Client: Which surface of the target does this minibinder cover?

Consultant: It covers a mostly helical patch, with adjoining loops, on a globin domain-containing protein from Strongyloidea. The patch has hydrophobic side chains alongside charged and polar ones. All the structures and outcomes we discuss are model predictions, untested by experiment.

Client: Here is the target sequence: MALTQECNTEPSSAKNALNFTPHEIRYLKFSWEKASTAVDIGCELVARLLNDNRTRFRALIESHSGDLLGSADFSAEDVKKYRRARIVANGVVMFFNQVISELDDPSSAEHIAHLSQKLGASHFRMKVWFQAENWLCVKKCLLDAIMSALTEKKSNFFACGKTIAMSEKKARDVWYKVIQFVIQNMKKGFLAEALSVDSSSTSSIGSE

And this is the starting binder, our first template: MREEYDAIFLSFSDEQLLEVYEAIVLGKKDGEITDEARADRVLNRIARIFDRRGIKRERYPGAPPEQ

Predicted complex (target, then binder):
Amino acid sequence: MALTQECNTEPSSAKNALNFTPHEIRYLKFSWEKASTAVDIGCELVARLLNDNRTRFRALIESHSGDLLGSADFSAEDVKKYRRARIVANGVVMFFNQVISELDDPSSAEHIAHLSQKLGASHFRMKVWFQAENWLCVKKCLLDAIMSALTEKKSNFFACGKTIAMSEKKARDVWYKVIQFVIQNMKKGFLAEALSVDSSSTSSIGSE
Amino acid sequence: MREEYDAIFLSFSDEQLLEVYEAIVLGKKDGEITDEARADRVLNRIARIFDRRGIKRERYPGAPPEQ
């Protein structure tokens, strides 16, 4: 019973929203390593969120920690100066390090979903990220930060790779699928945690 | 225990609680919640907190029908 025989006919599309080819997985691992070592992706994300007036992310950071400097646009370097913002930035990097490292595992989609749901549940307990707009902004800002890091000079192989199948458009699409999967499961975990406060799920005795 | 539910939700500001309420309503609408009866019970508990705080129903539309 060879594993290669099962790979040709496996109908896992309904179970695996992260249905990537081996090439796409290698690309995700390679590009994440390049992006996260070339720039501080977490700080890039937080800076972009702080500069986006559609969210209340700036107010959330200020309420959980000391003051942020008012008025000016934030750079990734500015984010490093604020402890709470830096903690958020580091948490994002650590989370995606784990996600990307697990993509080789046949059950990775289920486990990544579980990890993402736990992260969403912790957001409920911390009273953050309630609005749909925040989830949309996080998706956009993270994707943009990653793709920006990959288009700098050191990613010449990627630009020179225009004779290769992985174009910038395809790379963005592959990354969007990972990020969307994480965010959707965070939302699911957030909702499940909000509902878990009702302990009478199986016994409807409390119809009062 | 209802006191445990209230303790968690009572720690939320009005704005935070309104946001949680809306998230549950949208989750139901979008089919992201499998146990809709539990969702309705939680929405009703939050609505009772809104009543205690004087928050008018116009501010949190989509409340389940009261029974």

What does Met1→Ser do at the binder's N-terminus?

Consultant: Predicted binding is about the same. Neither residue keeps contact with the target, so the template stays.

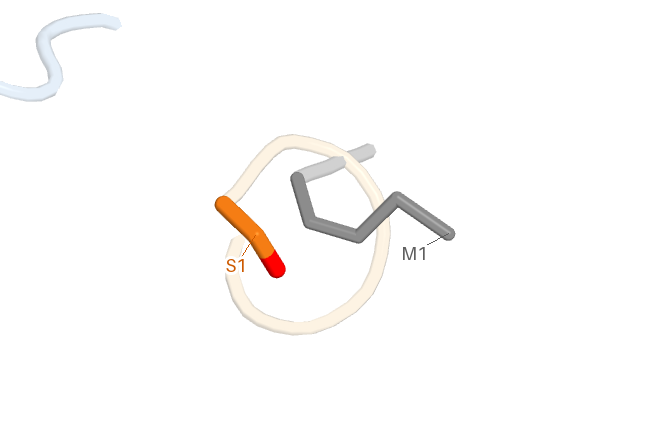
Met1→Ser, with the old side chain gray and the new one orange; target residues, blue in close-ups, are too distant to appear here. The close-ups each come from a single predicted structure, whose polar contacts are dashed; a bond that most other predictions lack is treated as absent in the text.

Client: What about Phe9→Leu in helix 1 with Gly27→Ile in helix 2?

Consultant: That mutant is expected to be a far weaker binder. Phe9 rests against the target's Phe124 and Val197, whereas leucine keeps only Val197. Ile27 presses on target Leu191, which glycine only grazes, and the binder shifts, with its Ile24 and Ile33 trading target Leu195 for Leu191. Either the lost ring or the added bulk could be responsible.

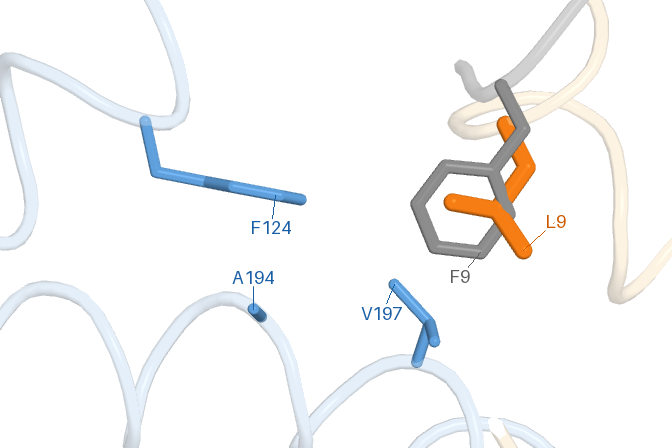
Phe9→Leu beside target Phe124, Ala194 and Val197.

Client: And Tyr5→Asn in helix 1 with Arg41→Tyr in helix 3?

Consultant: Binding is predicted to hold steady. Position 5 loses target Val197 but still meets Asp198. Position 41 gives up its salt bridge to Asp198, while the binder's Arg45 forms one, which may compensate. Neither substitution is kept.

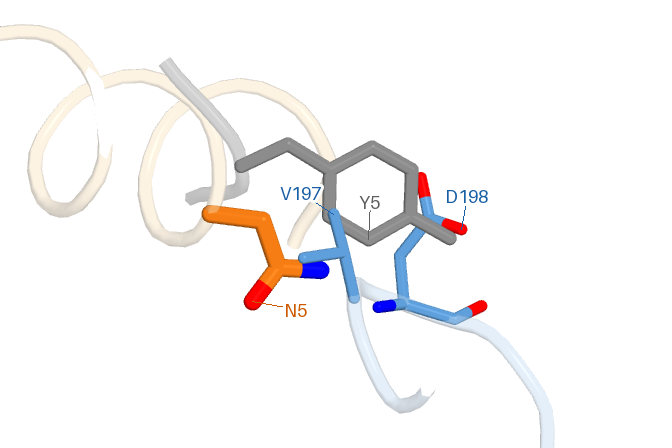
Tyr5→Asn near target Val197 and Asp198, with the old binder laid onto the new pose.

Client: How does Phe9→Met fare?

Consultant: It is predicted to weaken binding. Methionine only brushes target Phe124 and Ala194, losing the phenylalanine's packing against Phe124 and Val197. This suggests that a flexible hydrophobic chain cannot replace the broad, rigid ring here.

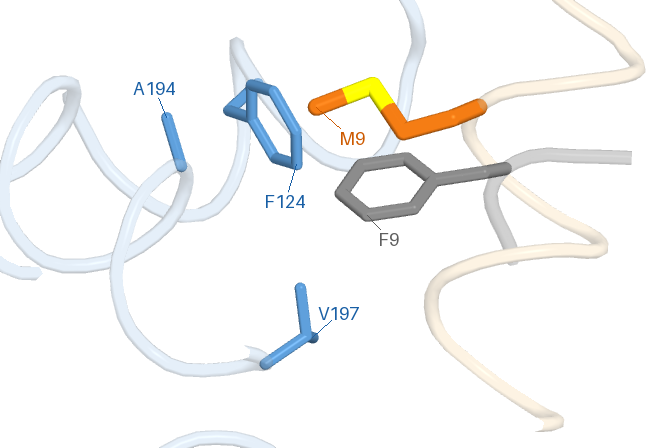
Phe9→Met with target Phe124, Ala194 and Val197.

Client: What happens with Glu32→Met, in the loop between helices 2 and 3?

Consultant: It is predicted to boost binding, and this mutant becomes the template. Glutamate makes a salt bridge with target Lys187. Methionine gives that up but lies against Gln184, Lys187 and Lys188, and the binder's neighboring Ile33 gains contact with target Leu191. Lysines have long hydrocarbon stems, so wider packing plausibly outweighs an exposed charge pair.

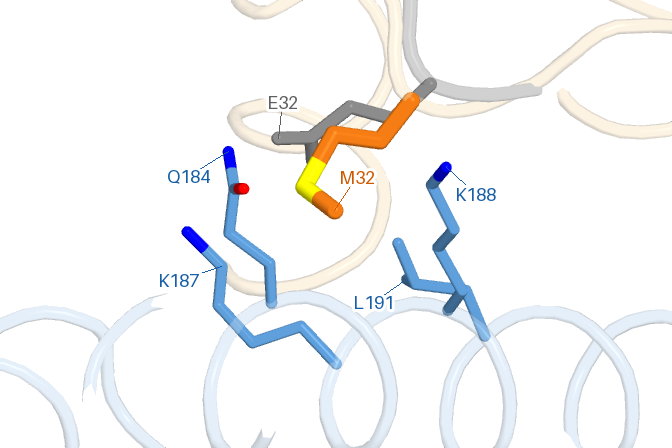
Glu32→Met among target Gln184, Lys187, Lys188 and Leu191.

Client: What about Glu22→Asp with Asp30→Asn, both in helix 2?

Consultant: Little change in binding is expected. The shorter Asp22 loses a marginal contact with target Gln131, and position 30 has no lasting partner either way. The template stays.

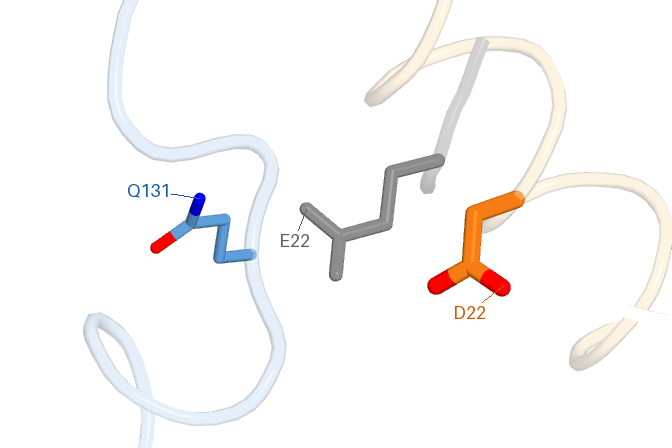
Glu22→Asp near target Gln131.

Client: And Arg45→Trp in helix 3?

Consultant: Predicted binding stays level. Arg45 has no stable target contact in this template, while tryptophan reaches target Val197. The added contact brings no evident benefit, so the substitution is not kept.

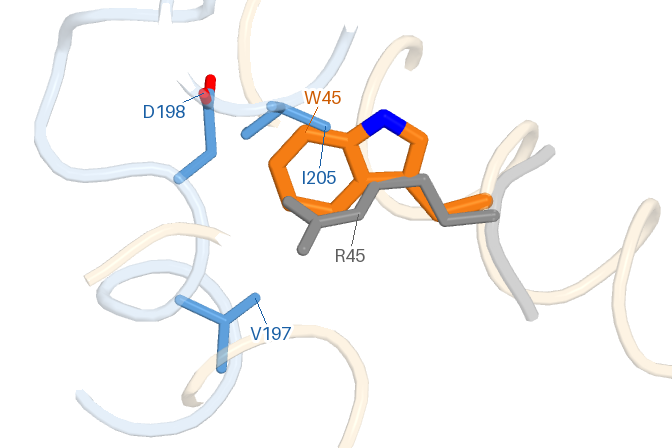
Arg45→Trp with target Val197, Asp198 and Ile205.

Client: What does Asp30→Asn do alone?

Consultant: It is expected neither to help nor to hurt. Neither side chain holds onto the target, so this negative charge appears dispensable.

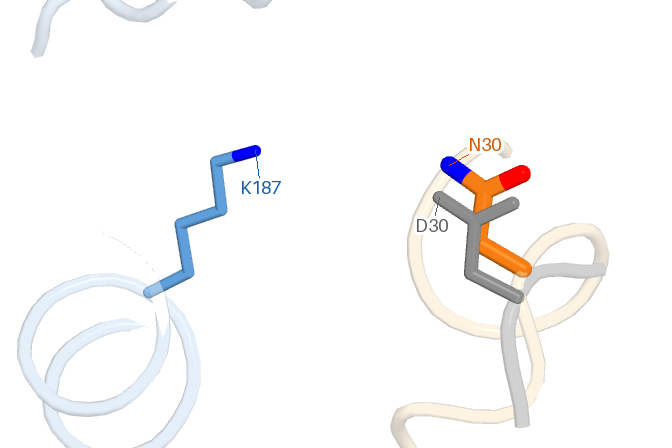
Asp30→Asn with target Lys187.

Client: How about Ile24→Asn in helix 2?

Consultant: It is predicted to diminish binding sharply. Ile24 sits against target Leu195, and with asparagine the binder has no reliably predicted placement. A polar amide probably suits this hydrophobic spot poorly, since it would shed water without finding hydrogen-bond partners.

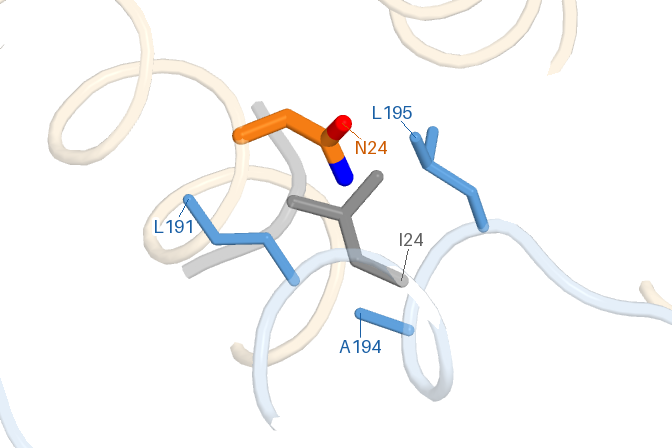
Ile24→Asn beside target Leu191, Ala194 and Leu195.

Client: And Ile33→Phe, in the loop after helix 2?

Consultant: That is expected to hurt binding. Both residues contact target Leu191 and Leu195, while the binder's Met32 exchanges target Gln184 for Leu191. The contacts don't clearly explain the loss, though the larger ring may fit less comfortably.

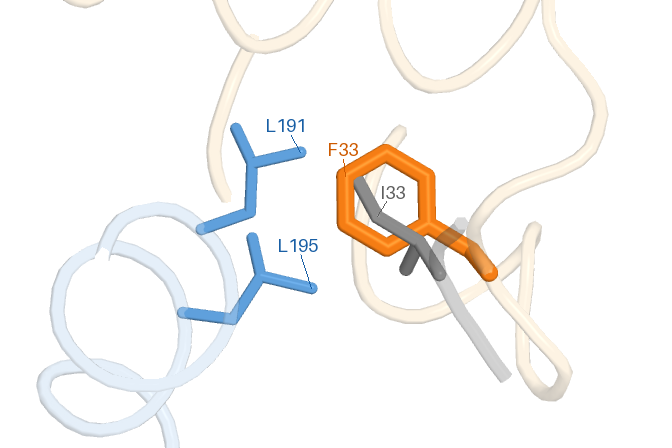
Ile33→Phe beside target Leu191 and Leu195.

Client: What comes of Val20→Met with Leu26→Pro, both in helix 2?

Consultant: The pair is predicted to weaken binding greatly. In the template, Val20 meets target Phe124 and Leu26 just skims Ala132, but the mutant has no trustworthy bound arrangement. Proline may disrupt the helix, or methionine may crowd the interface; the two effects can't be separated.

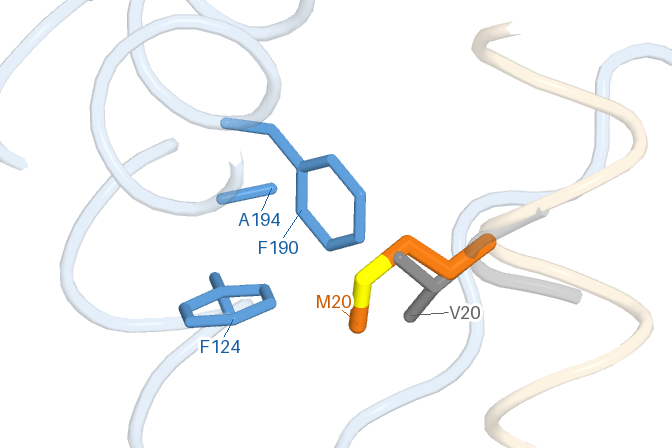
Val20→Met near target Phe124, Phe190 and Ala194, with the mutant laid onto the template's pose.

Client: And Glu15→Leu with Ile24→Lys, in the same helix?

Consultant: This mutant is expected to be a much weaker binder. The template's Glu15 only grazes target Arg56, while Ile24 leans on Leu195. The mutant's placement is too uncertain to read new contacts. A charge against hydrophobic surface is the likelier cause, consistent with Ile24→Asn, although Leu15 may contribute.

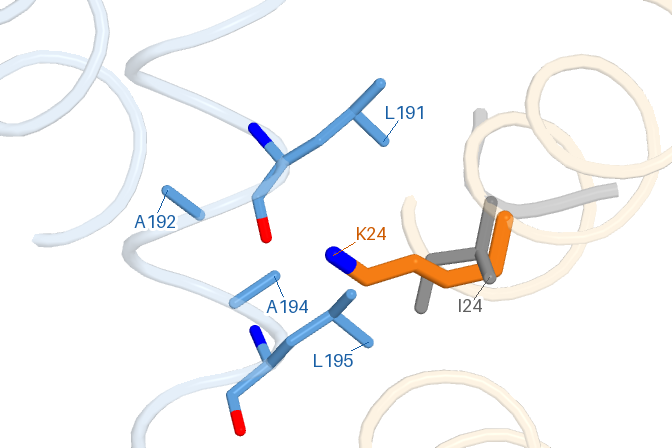
Ile24→Lys near target Leu191, Ala192, Ala194 and Leu195, with the mutant laid onto the template's pose.

Client: What does Arg41→Thr do?

Consultant: It leaves predicted binding essentially unchanged. Threonine loses the salt bridge to target Asp198 and finds no other partner. The binder's Arg38 gains a hydrogen bond to the backbone of target Leu195, and its Ile8 meets Val197. As with the tyrosine mutant, the bridge from position 41 seems replaceable.

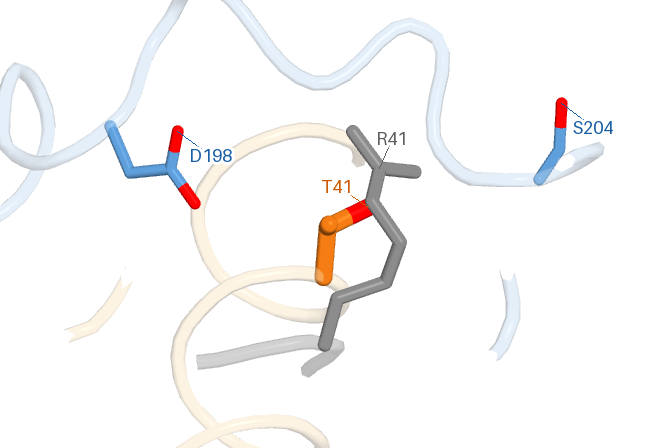
Arg41→Thr with target Asp198 and Ser204.

Client: How does Glu22→Pro turn out?

Consultant: Binding is expected to be about the same. The faint contact with target Gln131 disappears. Among other adjustments, binder Ile8 loses target Phe124, while binder Arg45 gains a hydrogen bond to the backbone of Val197. Proline often disturbs helices but appears tolerated here. The template still carries only Glu32→Met.

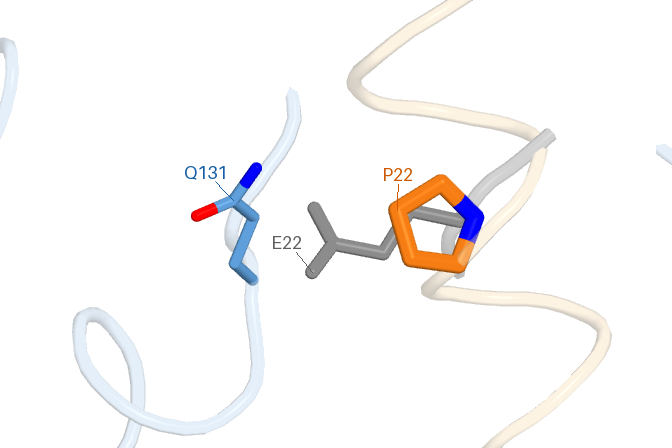
Glu22→Pro near target Gln131.

Client: What about Asp30→Tyr with Arg38→Leu, the latter in helix 3?

Consultant: Together they are predicted to diminish binding. Arg38 lies against target Leu195 and forms a salt bridge with Asp198. Leucine contacts Ala192, Leu195 and Ser196 but cannot pair with a charge, and the binder sits differently. Tyr30 has no persistent target contact, so the lost arginine is the likelier explanation, though it isn't isolated.

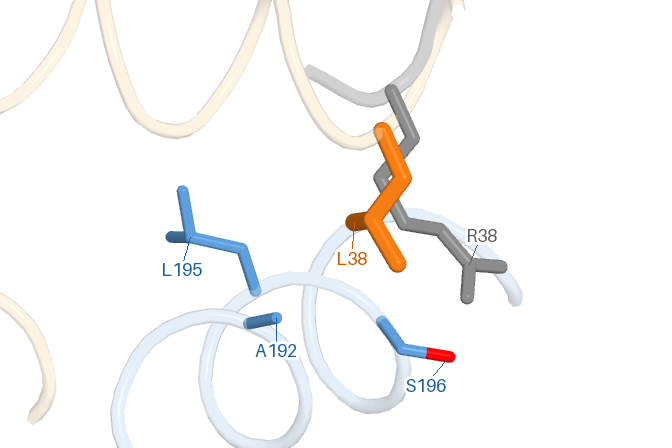
Arg38→Leu near target Ala192, Leu195 and Ser196, with the old binder laid onto the new pose.

Client: And Arg38→Met with Arg41→Gln?

Consultant: A weaker binder is expected. Both salt bridges to target Asp198 vanish. Met38 only brushes Leu195 and Asp198, and Gln41 scarcely reaches Asp198. Since Arg41 can be replaced alone, the cost probably comes from losing Arg38, or from removing both positive charges together.

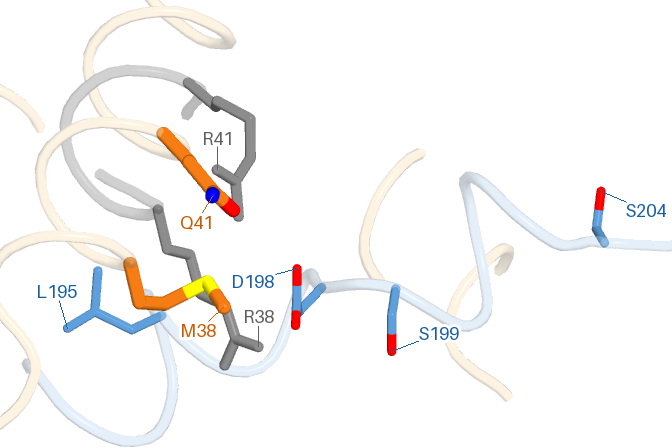
Arg38→Met and Arg41→Gln with target Leu195, Asp198, Ser199 and Ser204.

Client: What is the effect of Arg45→Asn?

Consultant: No real change in binding is predicted. Neither residue consistently engages the target here. Together with the tryptophan mutant, this suggests a permissive position, and the template stays.

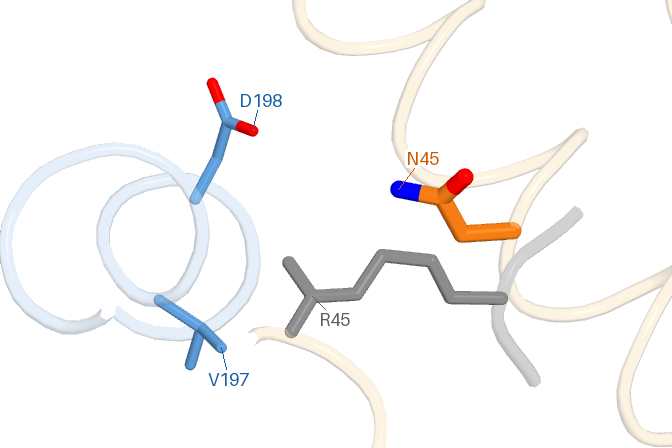
Arg45→Asn near target Val197 and Asp198.

Client: What about Glu19→Asn with Ile24→Leu, both in helix 2?

Consultant: The pair is predicted to strengthen binding, and the mutant becomes the template. Glu19 forms a salt bridge with target Arg56, touches Trp129 and hydrogen-bonds to Gln131. Asn19 instead hydrogen-bonds to the backbone of Trp129. Leu24 keeps target Leu195 and adds Leu191, perhaps because its branch lies farther from the backbone than isoleucine's.

Elsewhere, the binder's Ile8, Val20 and Glu22 gain packing against target Val197, Phe190 and Gln131, respectively, while its Met32 loses Gln184 and its Ala39 loses Leu195. Helix 2 may be better seated, but neither substitution can take the credit alone.

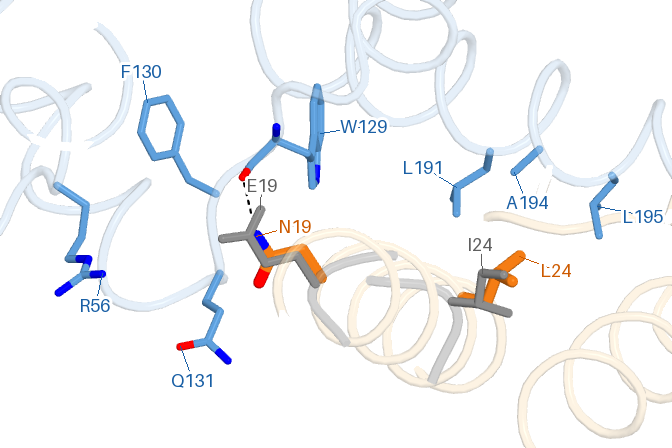
Glu19→Asn and Ile24→Leu with target residues including Arg56, Trp129, Gln131, Leu191 and Leu195.

Client: Which design is best overall?

Consultant: That one, carrying Glu19→Asn, Ile24→Leu and Glu32→Met. It is expected to be a far stronger binder than the starting design, and its interface is predicted with confidence.

Its sequence is: MREEYDAIFLSFSDEQLLNVYEALVLGKKDGMITDEARADRVLNRIARIFDRRGIKRERYPGAPPEQ

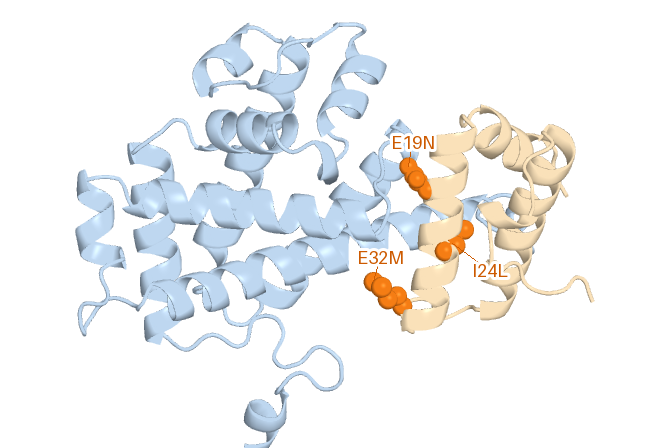
The whole final complex, with the target pale blue, the binder pale orange and side chains that differ from the start as orange spheres.

Client: So what does this target want from a binder?

Consultant: The predictions favor well-fitted hydrophobic cover of two areas. Target Phe124 and Val197 take the binder's Ile8 and aromatic Phe9, with binder Phe12 and Val20 also on Phe124. Target Leu191 and Leu195 take branched aliphatic side chains, the binder's Leu24 and Ile33. Beside them, methionine at binder position 32 is favored over glutamate along target Lys187 and Lys188.

Among polar contacts, the predictions favor keeping binder Arg38 near target Asp198, and Asn19, in combination with Leu24, against the backbone of target Trp129. Binder positions 1, 22, 30, 41 and 45 each tolerate at least one replacement. The changes to avoid are polar or charged residues at 24, loss of the ring at 9, phenylalanine at 33 and removal of both arginines at 38 and 41. Methionine at 20, proline at 26, isoleucine at 27 and leucine at 38 are also suspect, though that evidence comes only from paired substitutions.